# Mutating a nanobody against a Caedibacter nucleotidyltransferase domain

The target was a nucleotidyltransferase domain-containing protein from Caedibacter taeniospiralis, and the binder was a 119-residue nanobody. Every structure and binding outcome described here was computed rather than measured.

Target sequence: MTEPVKFGLAQSLINIFANVFTQFPEVEQVIIYGSRAMNKERAGSDIDLVLKGQNINQEILDRVSQELDSLNTPYLIDLCNYHTISNLALLEHIDQCGQLFYWNQSKC

Starting nanobody: QVKLEESGGGLVQAGRSLRLSCAASEHTGPITTEGWFRQAPGKERESVAVIYYRVGRISYADSVKGRFTISRDNAKKTLYLQMNSLKPEDTAVYYCAAKEEDGFGERSWGQGTQVTVSS

Folding the sequences together gives this model.
Amino acid sequence: MTEPVKFGLAQSLINIFANVFTQFPEVEQVIIYGSRAMNKERAGSDIDLVLKGQNINQEILDRVSQELDSLNTPYLIDLCNYHTISNLALLEHIDQCGQLFYWNQSKC
Amino acid sequence: QVKLEESGGGLVQAGRSLRLSCAASEHTGPITTEGWFRQAPGKERESVAVIYYRVGRISYADSVKGRFTISRDNAKKTLYLQMNSLKPEDTAVYYCAAKEEDGFGERSWGQGTQVTVSS
């Protein structure tokens, strides 16, 4: 009876992250990218997340980062705001290889 | 690819201090994170201190909070780890690591520098 694993992460951990995101209505979607989205992760790979939402500003990004850090997971969590990315290669990587990590369903 | 070279390791007595340096070169894009990691014999590599430039946050392992300080000299392109009040538990190989924006989440690693803290 093994817990489901997605992106090399336990589903229970993904659910804990989702609970944090629900506290921020500005966060409409979260996309995972990098090695975990491409199934190339190693044991020590970071969790690379990008936030999508029209009302995300630097304060929201910082607060989400602080809440995720406070969970004291064994993972390093790298967080950025999709709407402030100016690097076209990174945007292309996220758009082509990123996978949905969280979706705010309360905005239906 | 960024190249990283650590220095400043050595044998030190418990309670003393040591400063590690990491010189960065050959990167082609912005560095989005950089930090120090360590690996003791028979253990997994763990983060010690990491700077997240996009969010302006520094994260420290609980075991080093209040004793270790990460900093960067941008003019010298050098990352530092000031290690105060060293304990035998801090004995490990210390690695510098960085992420470039164009690396899409992948870290580049230095070769490591040994820190040994005698009791």

Residues are numbered sequentially along each chain, without an antibody numbering scheme.

In the starting model, the nanobody's CDR2 lay against a helix and strand of the target. Its R54 made a backbone hydrogen bond to target Q58, formed a salt bridge with D78 and rested on C80. Its V55 touched target L61 and S65, and its R57 leaned on Q66.

In CDR3, K99 formed salt bridges with the target's acidic cluster of D46, D48 and D78, and R107 also paired with D46. Binder E101 lay against target N87 and L90, D102 hydrogen-bonded to N87, and F104 covered A89, L90 and H93 on another helix. Framework residues F37 and S47 met the target's loop residue L76.

## R57V and S59D

With R57V and S59D in CDR2, the design ranked far lower than the start. R57 had rested on target Q66, and S59 had grazed target D69. The variant could not be placed reliably. A shortened side chain at 57 or a new acid near D69 could each have been responsible.

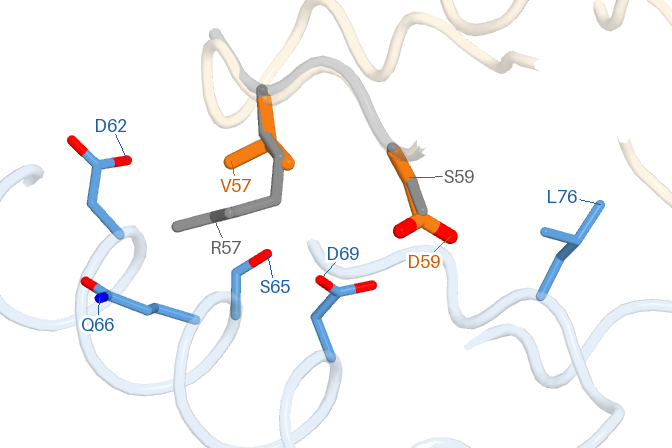
R57V and S59D laid onto the earlier pose near target S65, Q66 and D69, with old side chains gray, new ones orange and target residues blue. Throughout, dashed lines are the polar contacts of just the one model drawn; some don't hold up in repeat predictions, and the text doesn't count them.

## R57I and F104I

Pairing R57I with F104I in CDR3 made predicted affinity fall sharply, and no dependable pose emerged. Branched isoleucine may have replaced neither the reach of R57 toward target Q66 nor the flat ring of F104 over target A89, L90 and H93. Their separate costs remained unknown.

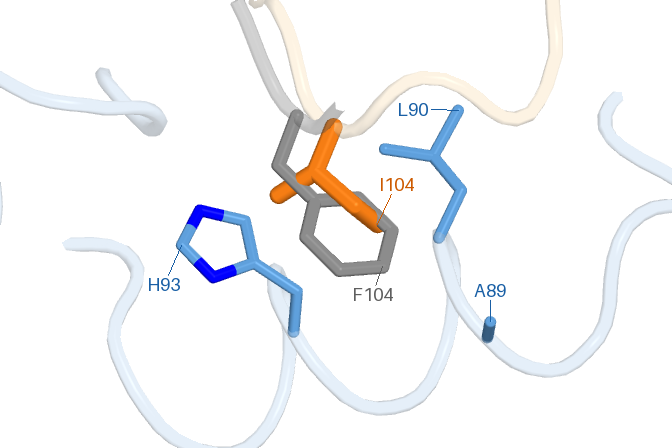
F104I beside target A89, L90 and H93.

## D102I and R107H

The CDR3 mutations D102I and R107H were together predicted to be deleterious. The binding mode became uncertain. Isoleucine cannot supply the side-chain hydrogen bond that D102 had made to target N87, and histidine, short and mostly uncharged, is a poor substitute in the salt bridge to target D46.

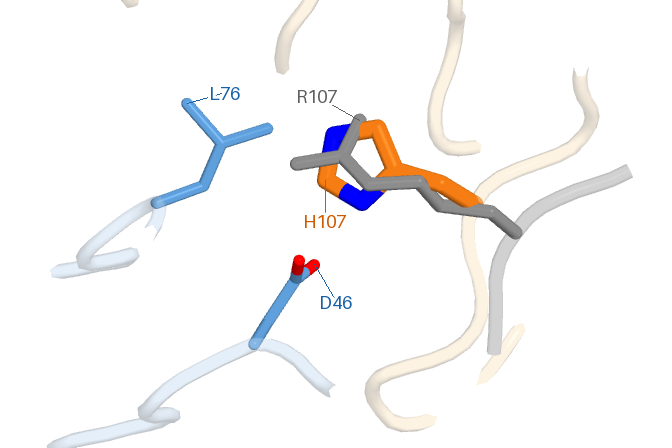
R107H beside target D46 and L76.

## T32D and R54E

A design carrying T32D in CDR1 and R54E in CDR2 ranked far lower. T32 had skimmed target D78, while R54 had formed a salt bridge with it. Both mutations added negative charge near that aspartate, so repulsion was a plausible cause, although the pose was too uncertain to show it.

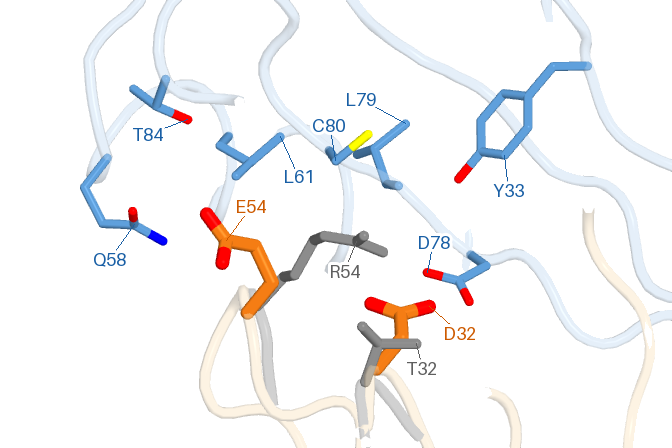
T32D and R54E laid onto the earlier pose near target Q58, D78 and C80.

## E101Y

On its own, E101Y in CDR3 caused a large fall in predicted affinity. The glutamate had lain along target N87 and L90, whereas the tyrosine variant found no reliable placement. A bulky, rigid ring may not have fitted where the flexible side chain did.

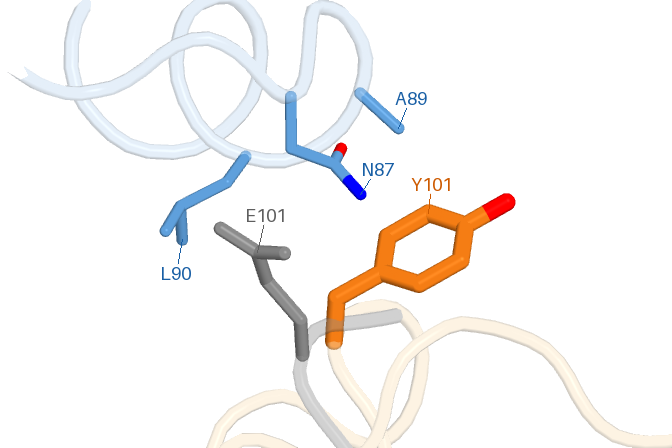
E101Y beside target N87, A89 and L90.

## S59E and R107S

Together, S59E and R107S were predicted to be strongly deleterious. The first put an acid where serine had brushed target D69, and the second removed the charge that had paired with target D46. Either could have hurt, and no trustworthy pose was available to separate them.

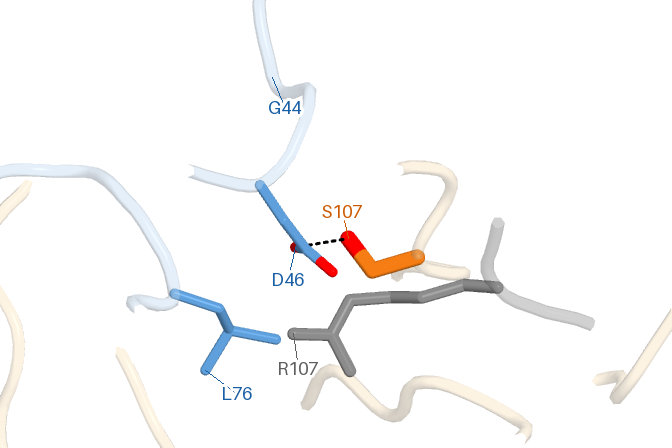
R107S beside target G44, D46 and L76.

## K99R

The conservative CDR3 mutation K99R ranked lower. Arginine kept the lysine's salt bridges to target D46, D48 and D78. Elsewhere, binder R107 settled against target D46 and L76, while binder S47 lost L76 and binder F104 lost target A89. The larger charged group may have shifted the nanobody, suggesting that shape mattered here as well as charge.

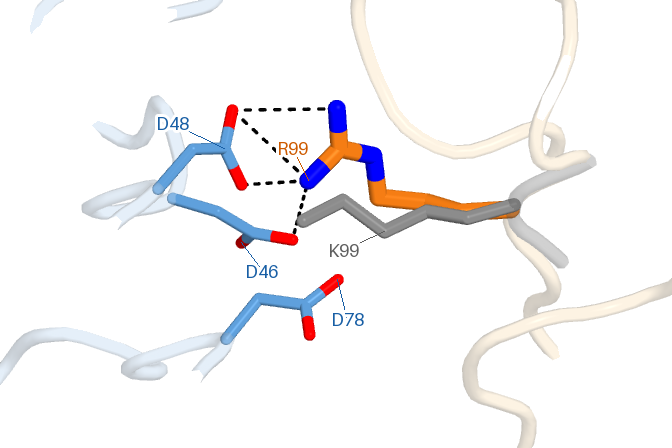
K99R among target D46, D48 and D78.

## V55Y and D102T

Predicted affinity fell with V55Y in CDR2 and D102T in CDR3. Tyrosine kept the valine's contacts with target L61 and S65, added D62 and L79, and hydrogen-bonded to the backbone of I77. Threonine, however, gave up the hydrogen bond to target N87 and only grazed it. The wider contact at 55 did not make the pair beneficial, though neither mutation could be blamed alone.

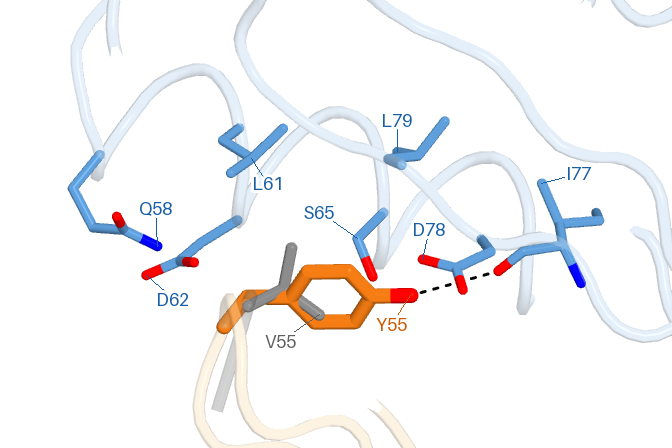
V55Y beside target L61, D62, S65, I77 and L79.

## R54I and R107L

Introducing R54I and R107L left the design ranked far lower, without a credible pose. The arginines had formed salt bridges with target D78 and D46, respectively. Hydrophobic side chains offer these acids no charged partner, which probably contributed.

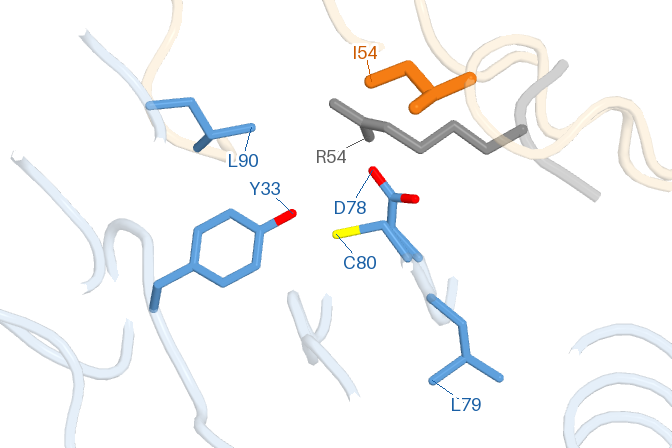
R54I beside target D78, L79 and C80.

## R107F

R107F alone was predicted to be strongly deleterious. Phenylalanine could not maintain the salt bridge to target D46, and the complex was no longer modelled with confidence. This isolated position 107 and agreed with the paired histidine, serine and leucine designs: D46 appeared to favor a long, positive partner.

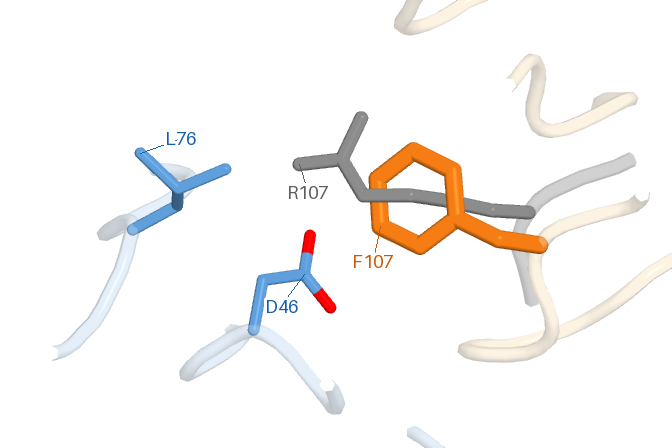
R107F beside target D46 and L76.

## Y52L and R57L

The CDR2 pair Y52L and R57L was predicted to be neutral, so the start remained the best design so far. Y52 had only brushed target L76 and I77, whereas leucine sat against L76. At 57, leucine touched target D69 in place of Q66. Binder F37 and S47 both lost contact with L76, so gains and losses may have cancelled.

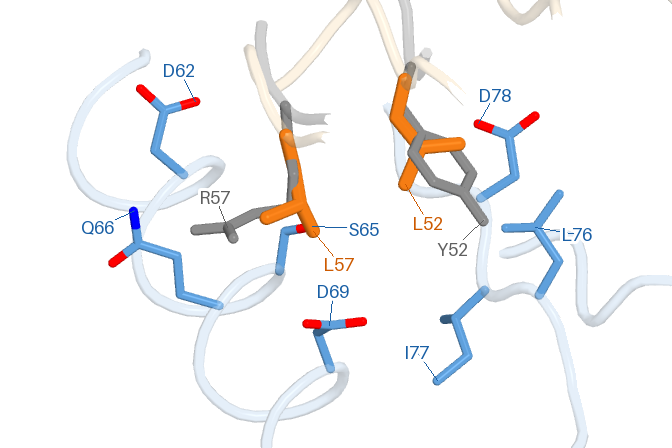
Y52L and R57L near target Q66, D69, L76 and I77.

## Y52F

With Y52F alone, predicted affinity rose sharply. Removing the hydroxyl turned a glancing contact into firm packing against target L76, although binder S47 lost its contact there. A fully nonpolar ring plausibly suited the leucine and avoided the cost of burying a polar group. Y52F was carried forward as the best design so far.

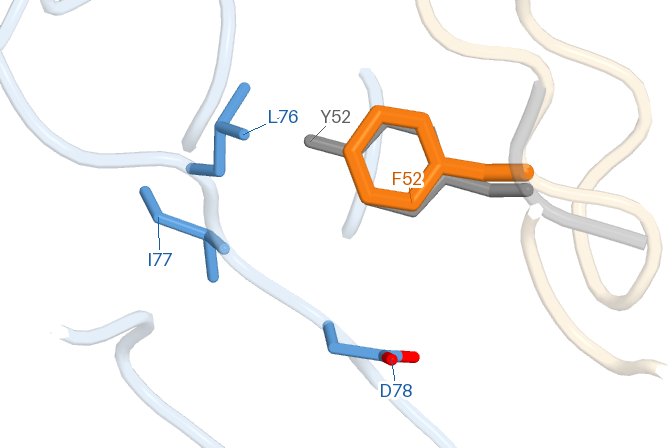
Y52F beside target L76, I77 and D78.

## R54N

Added to the Y52F design, R54N ranked lower. Asparagine preserved the backbone hydrogen bond to target Q58 and made another to the backbone of L79, but lost the D78 salt bridge and the C80 contact. Binder E101 also left target L90. As with glutamate and isoleucine here, arginine's length and charge were probably missed.

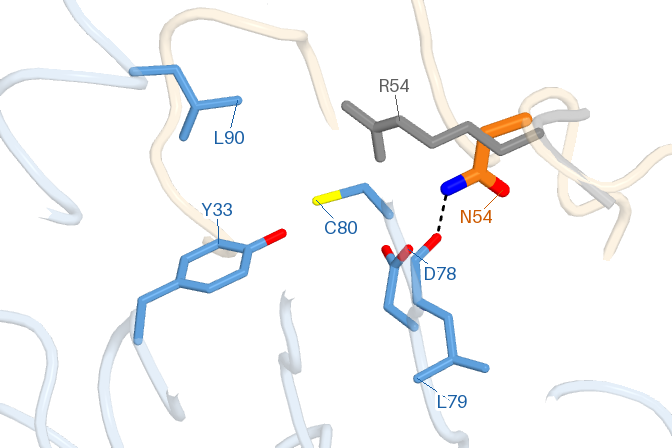
R54N beside target D78, L79 and C80.

## R57Y

R57Y brought a steep drop in predicted affinity. In the Y52F design, R57 lay against target Q66 and D69 and formed a salt bridge with D69. Tyrosine touched both but offered a hydrogen bond instead. Binder S47 and V50 gained contact with target L76, while E101 lost target L90. The lost charge pair may have mattered, but leucine had been tolerated alongside Y52L, so the ring's shape may also have counted.

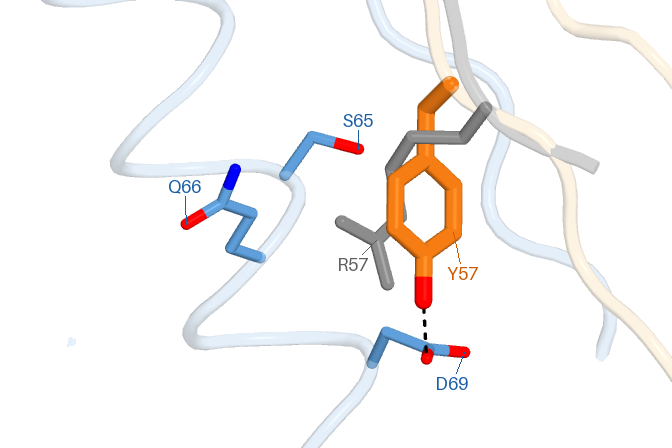
R57Y beside target S65, Q66 and D69.

## F104Y

F104Y left predicted affinity about the same and was not kept. Tyrosine covered target A89, L90 and H93 just as phenylalanine had. The ring appeared to do the work, with the hydroxyl tolerated but adding nothing evident.

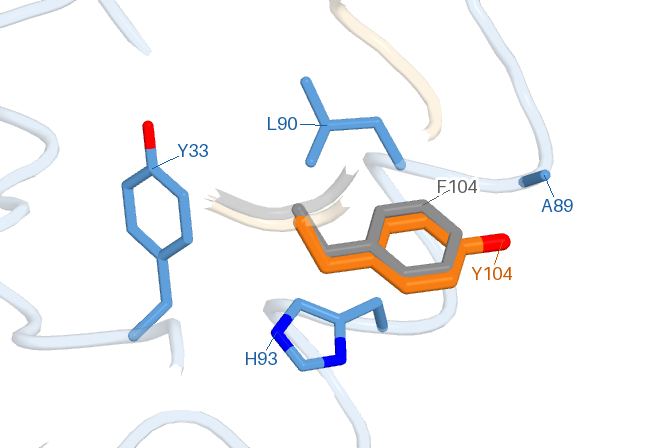
F104Y beside target Y33, A89, L90 and H93.

## V50A and D102E

The design with V50A in CDR2 and D102E in CDR3 ranked lower. Alanine lost the valine's slight contact with target L76. Glutamate hydrogen-bonded to target N87, which D102 only grazed in the Y52F design, and binder T33 gained a hydrogen bond to target D78. These additions did not explain the decline, which might have reflected lost bulk at 50.

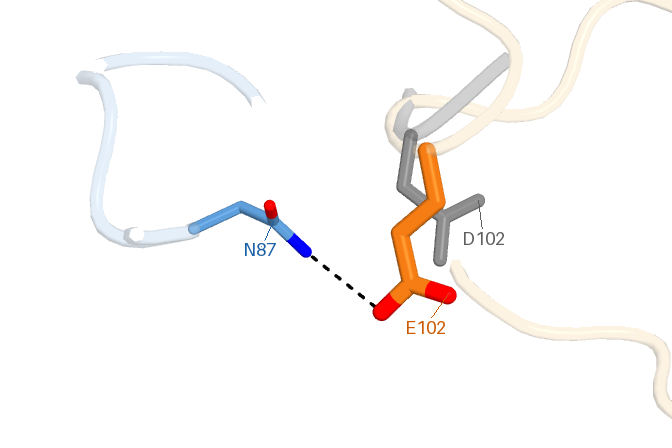
D102E beside target N87.

## V55T and F104Y

Combining V55T with F104Y was predicted to be deleterious. Both positions kept their contacts, while binder S47 and V50 gained target L76, and K99 lay less closely against target D46. Because F104Y alone had been neutral, V55T was the likelier cause. Threonine resembles valine in shape, but its hydroxyl may have been ill suited to nonpolar target L61.

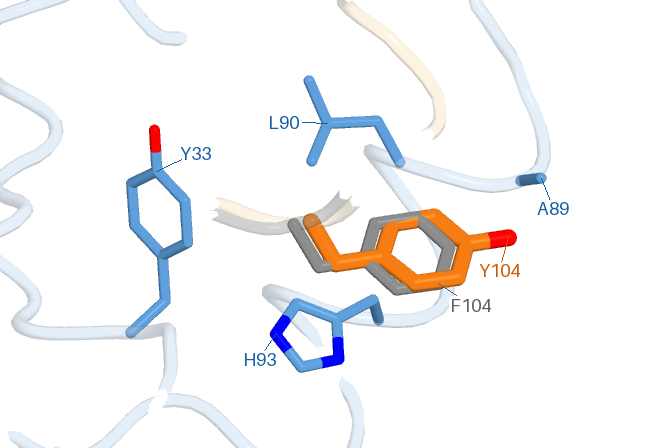
F104Y, from the design also carrying V55T, beside target A89, L90 and H93.

## S59L and D102W

With S59L and D102W, the design ranked far lower. Position 59 exchanged a light touch on target L76 for contact with D69, and tryptophan settled against target N87. Binder S47 gained L76, while K99 lost its packing against target D46. Placing greasy side chains against polar residues may have been costly, but the contacts did not identify a single cause.

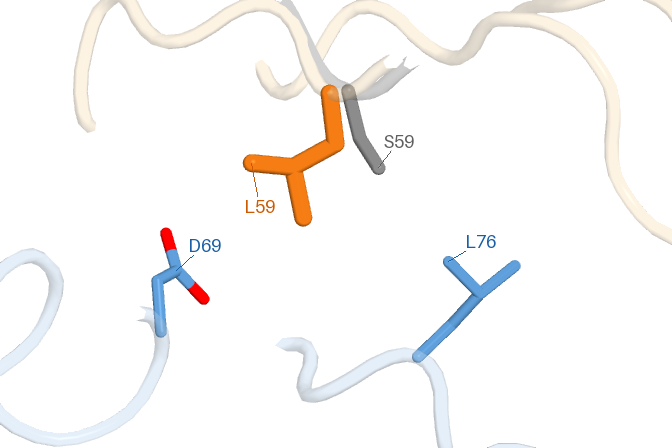
S59L beside target D69 and L76.

## P30I and V50T

Predicted affinity rose with P30I in CDR1 and V50T in CDR2, and both were carried forward. Position 30 had no stable target contact before or after, and threonine at 50 skimmed target L76 as valine had. Binder K99 lost its packing against target D46 but kept the salt bridge. The contacts did not explain the gain, and neither mutation could be credited separately.

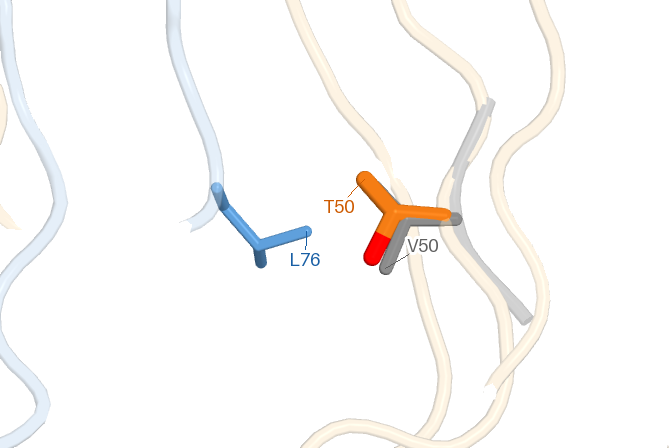
V50T beside target L76.

## The final design

The best design overall carried P30I, V50T and Y52F. It ranked far higher than the start, and its interface was predicted with confidence.

Final nanobody: QVKLEESGGGLVQAGRSLRLSCAASEHTGIITTEGWFRQAPGKERESVATIFYRVGRISYADSVKGRFTISRDNAKKTLYLQMNSLKPEDTAVYYCAAKEEDGFGERSWGQGTQVTVSS

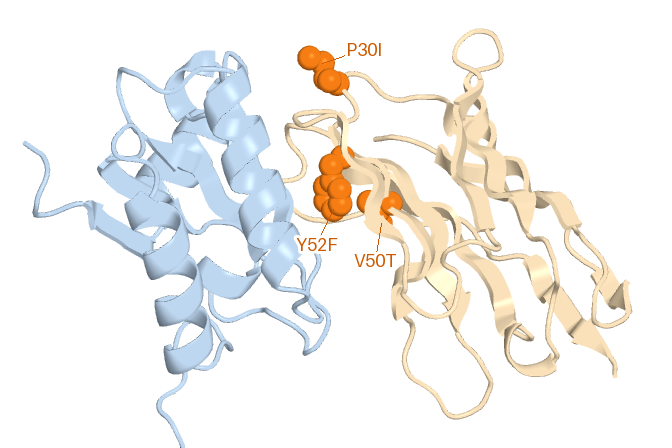
The final complex, with the target pale blue, the binder pale orange and side chains that differ from the start as orange spheres.

## What the predictions favor for this target

The predictions favored positive side chains facing the target's acids. In the final model, binder K99 paired with target D46, D48 and D78, R107 with D46, and R57 with D69 while also hydrogen-bonding to S65. Lysine was preferred to arginine at 99. Arginine was also favored at 54, where it retained the backbone hydrogen bond to target Q58 and the contact with C80, although its D78 salt bridge was absent from the final model.

Around these charges, the predictions favored well-fitted packing: phenylalanine at binder position 52 against target L76 and D78, valine at 55 against L61 and S65, and phenylalanine or tyrosine at 104 over A89, L90 and H93. Glutamate was preferred to tyrosine at 101, beside target N87 and L90. Isoleucine at 30 and threonine at 50 were supported only as a pair.

The predictions argued against giving up the arginine at 54 or 107, placing tyrosine at 57 or 101, and adding a hydroxyl at 52 or probably 55. Designs that added acids near target D69 or D78 also ranked lower, though always with a second mutation present. Extra contacts alone were a poor guide to predicted affinity.